Q: What are the starting sequences, and how does the design sit?

A: The target is a SLAP domain-containing protein from Bacillus taeanensis, possibly a single domain of it: MMKQELVYEPTWKRVLSEQDHDLIEKIFERTPPPTEGEIQFIPIRAAYNHRGDLIATALIQNSKNSSFSVYELTLIYKENGTELAKHVFTIPRLHIPPHTTMPWSFLFPKEAQDKKASLIEWELVWEPAMKG

The starting design is a 76-residue minibinder: QKKKKKKIKITLSNGKTFEVDLEDFDNFDEVYDYLADEVREIFKDESDEEIEELIEEVEQALLILELFRYYDFFDQ

The predicted pose of the binder on its target:
Amino acid sequence: MMKQELVYEPTWKRVLSEQDHDLIEKIFERTPPPTEGEIQFIPIRAAYNHRGDLIATALIQNSKNSSFSVYELTLIYKENGTELAKHVFTIPRLHIPPHTTMPWSFLFPKEAQDKKASLIEWELVWEPAMKG
Amino acid sequence: QKKKKKKIKITLSNGKTFEVDLEDFDNFDEVYDYLADEVREIFKDESDEEIEELIEEVEQALLILELFRYYDFFDQ
């Protein structure tokens, strides 16, 4: 079983306080054992902004032996098995090394949303992973 | 729970630092709009690609600050 390493993208490094680091580390330490070869999203927090965009912040857990890039990645925000938002992301500066976990905030524009989220028990899934 | 700082600092990859007083705004979207306009003006001689990258840095920084430290600052 390969151990995951928690790593921050440079913008996250510049912005996070020590308290933010402690929170993220606690969530990371409580993350379930990785499933080898998969990409998983561990929820941290979701909220709406003033414009009604849905913001989902999660740990991206890369359990592959290769880097994972966010290029035309279709993410789905779900609650209780119901898809509430779907959007395609391309984030050129975000590269997640093998067996590495990195936090990121994903913004789902209002037009990408199907209906109002409760924000309480949610998940992010990568569309190819949903075919399983 | 009113123990929050009201001023935030955001440092971009090019070293530029912005200081913003959250009391001057009604929500984080207004903070974003303000900072994006400032980036476009200050760095207007840079390429569109470089400006867009800097604005994306502002966006992610504000999302982090809002969700981790100031999630209830504006009450909505």

All structures and outcomes here are computed predictions, with nothing observed experimentally. The binder's second helix lies across the target, with Q60 beside target W12, W104 and S105, and I64 and F68 on a largely hydrophobic surface. From the first helix, D29 and D33 reach the target loop carrying H50 and R51. Each round mutates the binder and is compared with the baseline, the best design so far.

Q: What happens in round 1, with D33E/E56R?

A: D33 forms a salt bridge with target R51, while E56 grazes target R93. The variant ranks about the same. E33 hardly reaches R51, and R56 only brushes target T90 and P92. Binder E53 picks up a salt bridge to R93, which may offset the lost one.

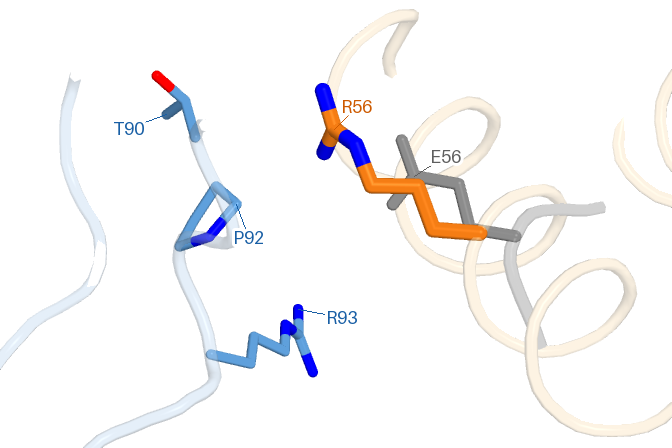
E56R near target T90, P92 and R93, with the old side chain gray, the new one orange and target residues blue. Dashes in these pictures mark polar contacts in a single prediction; a bond that most other predictions lack is treated as absent in the text.

Q: Round 2 is D33W/E57Q. How does it fare?

A: D33 pairs with target R51, and E57 with target R14. Replacing both leaves the ranking essentially unchanged. W33 finds no lasting contact, and Q57 rests against target R93. Neither salt bridge seems essential.

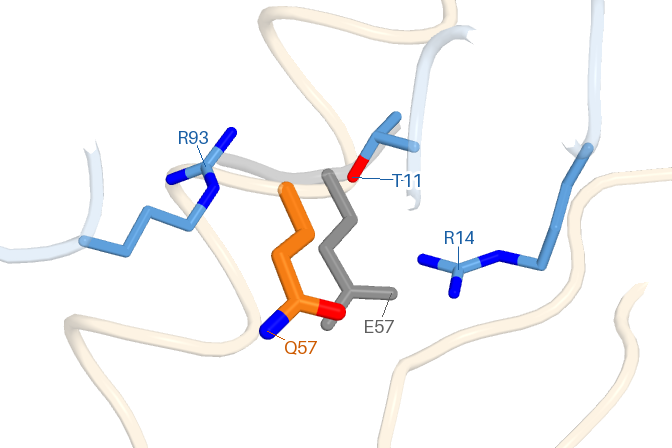
E57Q with target T11, R14 and R93.

Q: What about D29Y/F68Y in round 3?

A: D29 hydrogen-bonds along target N49, H50 and R51 and pairs with R51's charge. F68 nestles among target W12, D20, L23, I24, I44 and T57. This version ranks worse, and its placement is too uncertain to read contacts. A hydroxyl may suit F68's mostly nonpolar pocket poorly, though either mutation could be responsible.

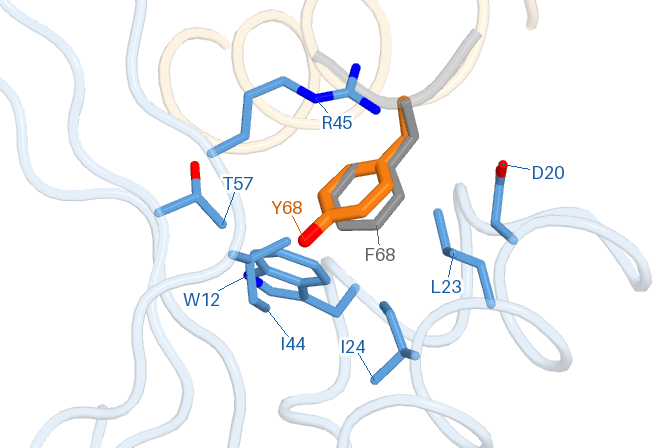
F68Y among target W12, D20, L23, I24, I44, R45 and T57.

Q: And round 4, S13R/D29L?

A: S13 skims target R14, and D29 has its polar network with the target loop. The ranking holds about level. R13 stays peripheral, while L29 leans on target H50 and R51 without hydrogen bonds, suggesting that plain packing can serve here.

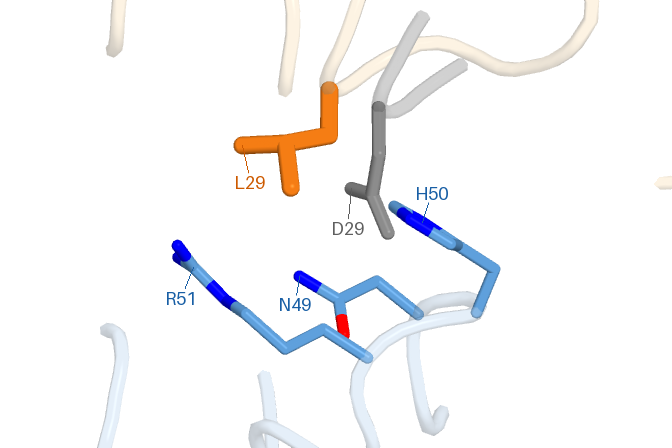
D29L beside target N49, H50 and R51.

Q: What does E53N do in round 5?

A: E53 has only a glancing contact with target R93. There is no real change in rank. N53 is just as marginal, so removing the charge probably sacrifices little.

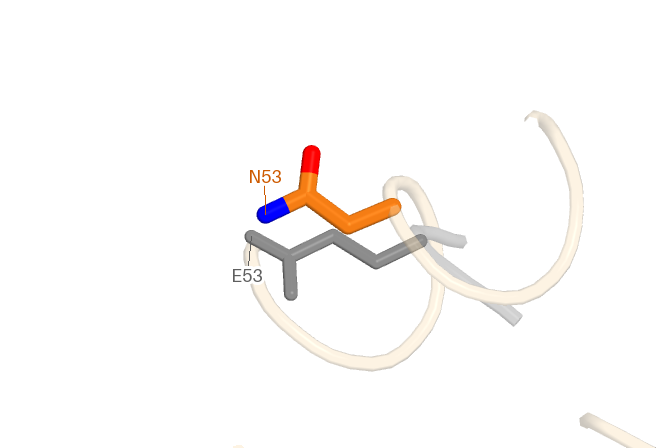
E53N, with no target residue near enough to draw.

Q: Where does D29Y/Y71R land in round 6?

A: D29 holds the target's N49 to R51 stretch, and Y71 lies against target R45. The pair ranks on a par with the baseline. Y29 rests on R51, and R71 stays against R45 despite their like charges. Tyrosine being tolerated at 29 here points toward F68Y as the trouble in round 3.

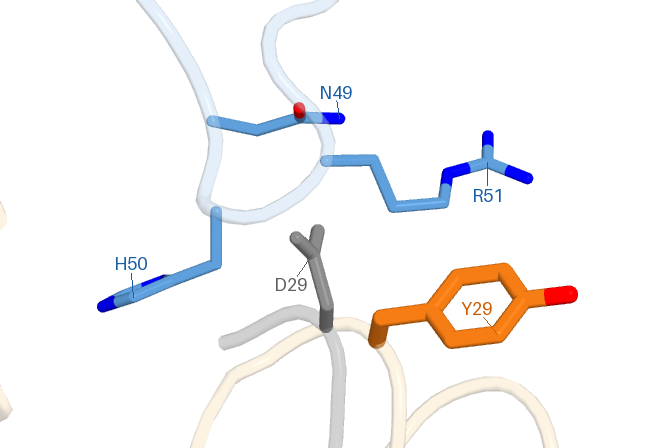
D29Y beside target N49, H50 and R51.

Q: Round 7 brings E53D/E57Q. What follows?

A: E53 barely reaches target R93, and E57 has its salt bridge to target R14. The result ranks better and becomes the baseline. D53 forms a salt bridge with R93, while Q57 hydrogen-bonds to R14 and lies against R93, so both arginines are engaged. E57Q brought no gain alongside D33W, so the benefit may come from D53 or from the combination.

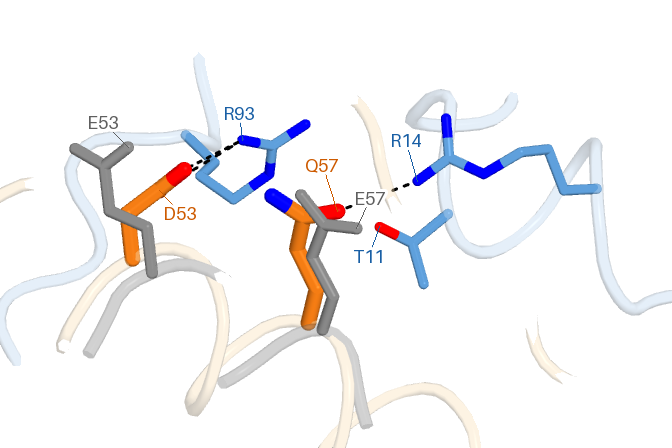
E57Q and E53D with target T11, R14 and R93.

Q: How about A61V/R69Q in round 8?

A: A61 lightly touches target T11 and V15. R69 hydrogen-bonds to the backbone of V15 and forms a salt bridge with target D20. This ranks better, and both mutations are kept. V61 remains a light contact, Q69 hydrogen-bonds to both of R69's partners, and binder E56 now meets target W104. A neutral amide appears sufficient at 69, but the credit cannot be divided.

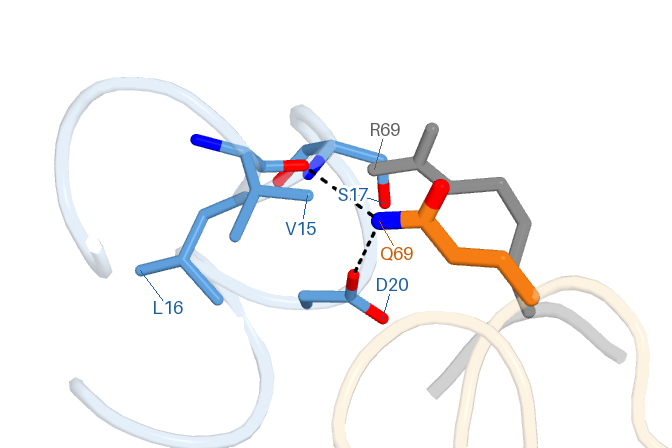
R69Q with target V15, L16, S17 and D20.

Q: What comes of Q57H/Q60G in round 9?

A: Q57 lies against target R93. Q60 hydrogen-bonds to target W12 and the S105 backbone, and fits against W104. The variant ranks far worse. H57 only grazes target R14, G60 makes none of Q60's hydrogen bonds, and binder D29 loses some of its own. Glycine also tends to destabilize helices, so Q60G is a plausible cause, though H57 may contribute.

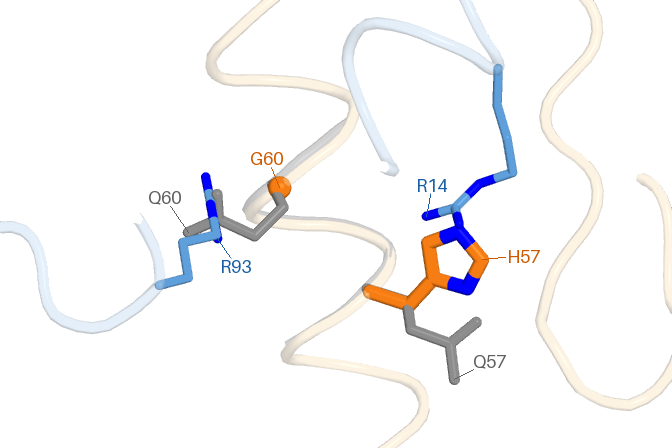
Q60G and Q57H near target R14 and R93, with the old binder laid onto the new pose.

Q: And L12E/I64R in round 10?

A: Binder L12, on the first strand, just brushes target R14, while I64 sits on target W12 and V15. The ranking is much worse, with no reliable placement of the binder. Arginine probably puts a charge on a hydrophobic patch, and glutamate at 12 could disturb the binder's own fold.

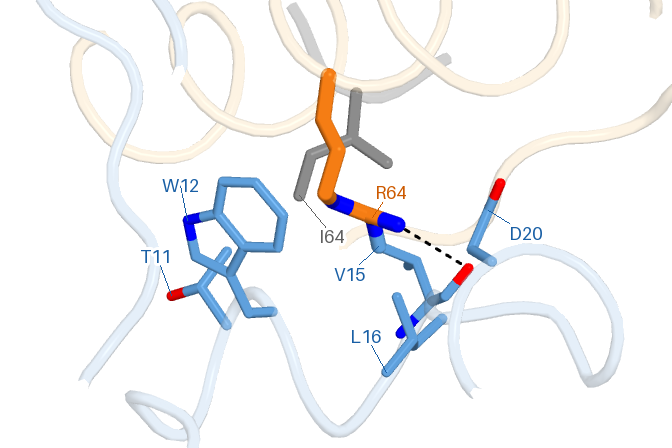
I64R with target T11, W12, V15, L16 and D20.

Q: Round 11 tries Q60R alone. What happens?

A: Q60 has its hydrogen bonds to target W12 and S105, next to W104. Arginine ranks far worse. It still touches W104, but loses those bonds and brings a positive charge close to target R93. This single mutation suggests that the site needs glutamine's particular fit and polar partners.

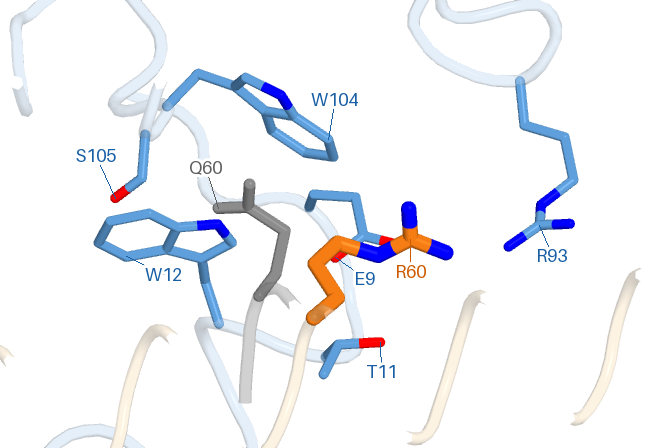
Q60R with target E9, T11, W12, R93, W104 and S105.

Q: What about E59Q in round 12?

A: E59 makes only faint contact with target L107. The mutant ranks better and takes over as the baseline. Q59 touches L107 just as faintly, so the contacts do not explain the gain. Removing a charge beside a nonpolar residue may help.

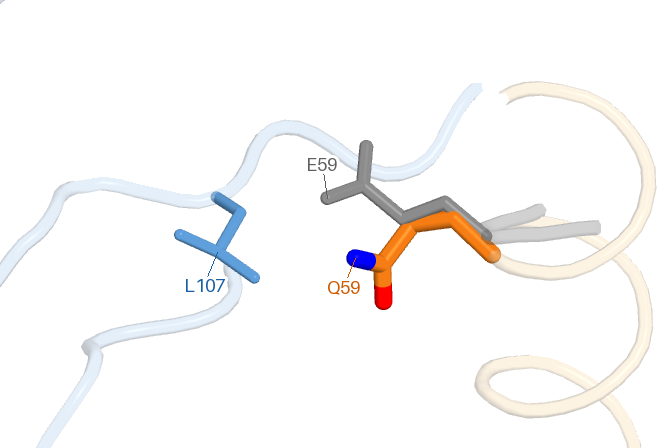
E59Q beside target L107.

Q: How does Q69G do in round 13?

A: Q69 hydrogen-bonds to target D20 and the V15 backbone. With glycine the design ranks worse. G69 keeps no stable contact, so the likely cost is those hydrogen bonds, perhaps along with some helix stability.

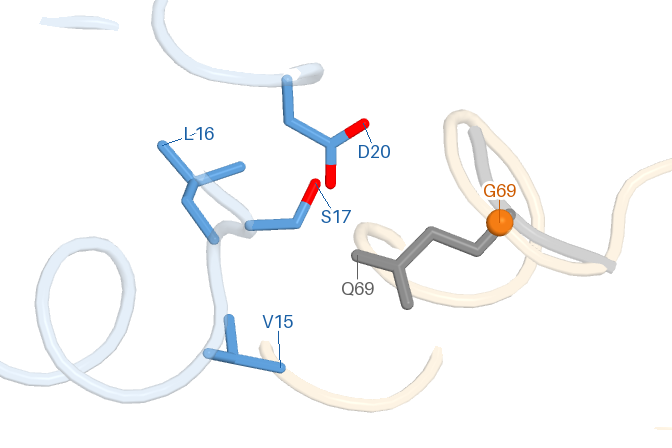
Q69G with target V15, L16, S17 and D20.

Q: And round 14, Q57G/E66Y?

A: Q57 hydrogen-bonds to target R14 and lies against target T11 and R93, while E66 skims target N49 and H50. The pair ranks far worse, and no trustworthy pose emerges. Glycine presumably gives up Q57's contacts, and tyrosine may crowd the loop, but their effects cannot be separated.

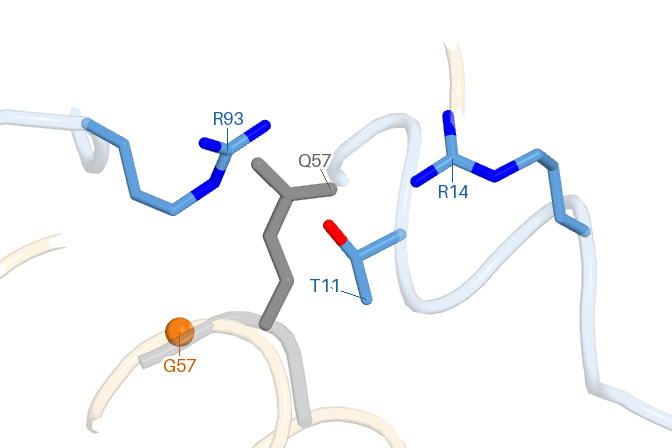
Q57G near target T11, R14 and R93, with the variant laid onto the earlier design's pose.

Q: Round 15 is V61L/Q69N. Where does that rank?

A: V61 now rests on target V15, and Q69 links that residue's backbone with target D20. This variant ranks much worse. L61 touches target T11 as well as V15, N69 bonds only to D20, and binder E56 leaves target W104. Asparagine may be too short to span both partners. Since even glycine at 69 cost less, the bulkier leucine may also be displacing the helix.

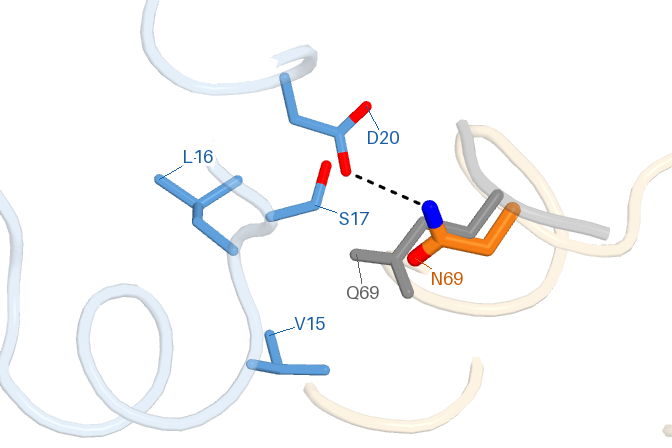
Q69N with target V15, L16, S17 and D20.

Q: What does Q60M/F68N give in round 16?

A: Q60 bonds to target W12 and S105, and F68 sits among target D20, L23, I44 and T57. The design ranks far worse, with no dependable pose to inspect. Methionine cannot replace the amide's hydrogen bonds, and asparagine would leave a mostly hydrophobic pocket underfilled. Either could account for the drop.

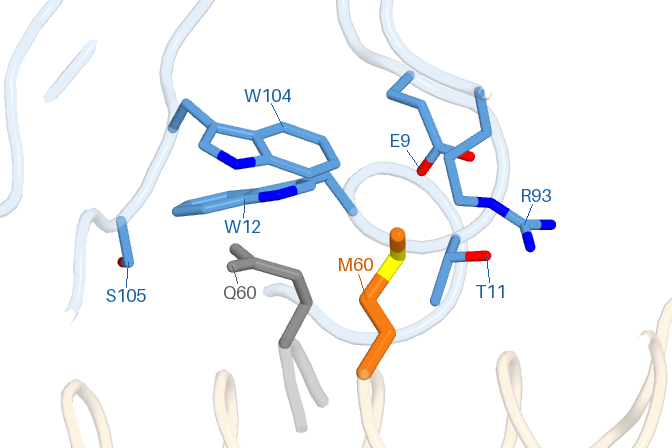
Q60M with target E9, T11, W12, R93, W104 and S105.

Q: And L63A/E66Q in round 17?

A: L63 lies against target I55 and S105, and E66 hardly touches target N49 and H50. The combination ranks better and becomes the baseline. A63 keeps only slight contact, while Q66 hydrogen-bonds to the target Y48 backbone and rests on N49. Binder Q59 settles onto target L107, and binder L67 onto target R45. The smaller alanine may let the helix seat differently, and glutamine can donate a hydrogen bond where glutamate cannot, but neither mutation is tested alone.

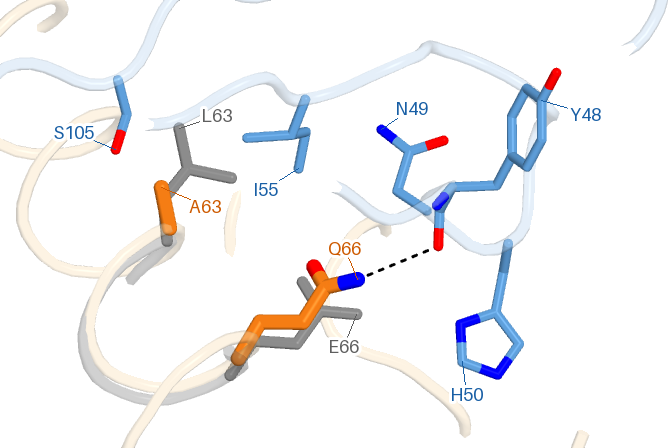
E66Q and L63A with target Y48, N49, H50, I55 and S105.

Q: Which design is best overall?

A: The round 17 design, which carries E53D/E57Q/E59Q/A61V/L63A/E66Q/R69Q. It ranks far better than the start, and its interface is predicted with confidence.

Its sequence is: QKKKKKKIKITLSNGKTFEVDLEDFDNFDEVYDYLADEVREIFKDESDEEIEDLIEQVQQVLAILQLFQYYDFFDQ

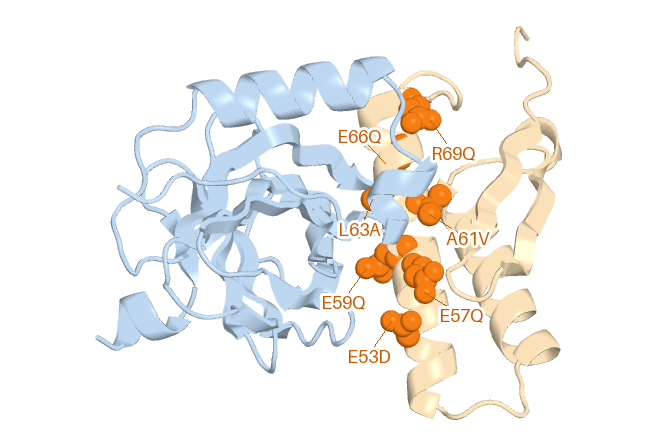
The final complex, with the target pale blue, the binder pale orange and side chains that differ from the start as orange spheres.

Q: So what does this target want from a binder?

A: The predictions favor a helix with a hydrophobic center and neutral hydrogen-bonding side chains around it. Binder I64 covers target W12 and V15, F68 fills the pocket by target L23 and I44, and L67 lies on target R45, A47 and I55. Glutamine at 60, bonded to target W12 and S105, has the clearest support, since every variant replacing it ranks far worse.

Glutamine is also favored at 57 for target R14, at 59 beside target L107, at 66 for the target Y48 backbone, and at 69 for target V15 and D20. Aspartate at 53 pairs with target R93, and modest side chains fit at 61 and 63. Most of these arrive in pairs, so their individual worth is less certain. Binder positions 29 and 33 appear tolerant despite their contacts with the target loop.

The predictions argue against arginine at 60 and glycine at 69. With less certainty, they also discourage glycine at 57 or 60, charged or polar replacements at 64 and 68, and leucine at 61 combined with asparagine at 69.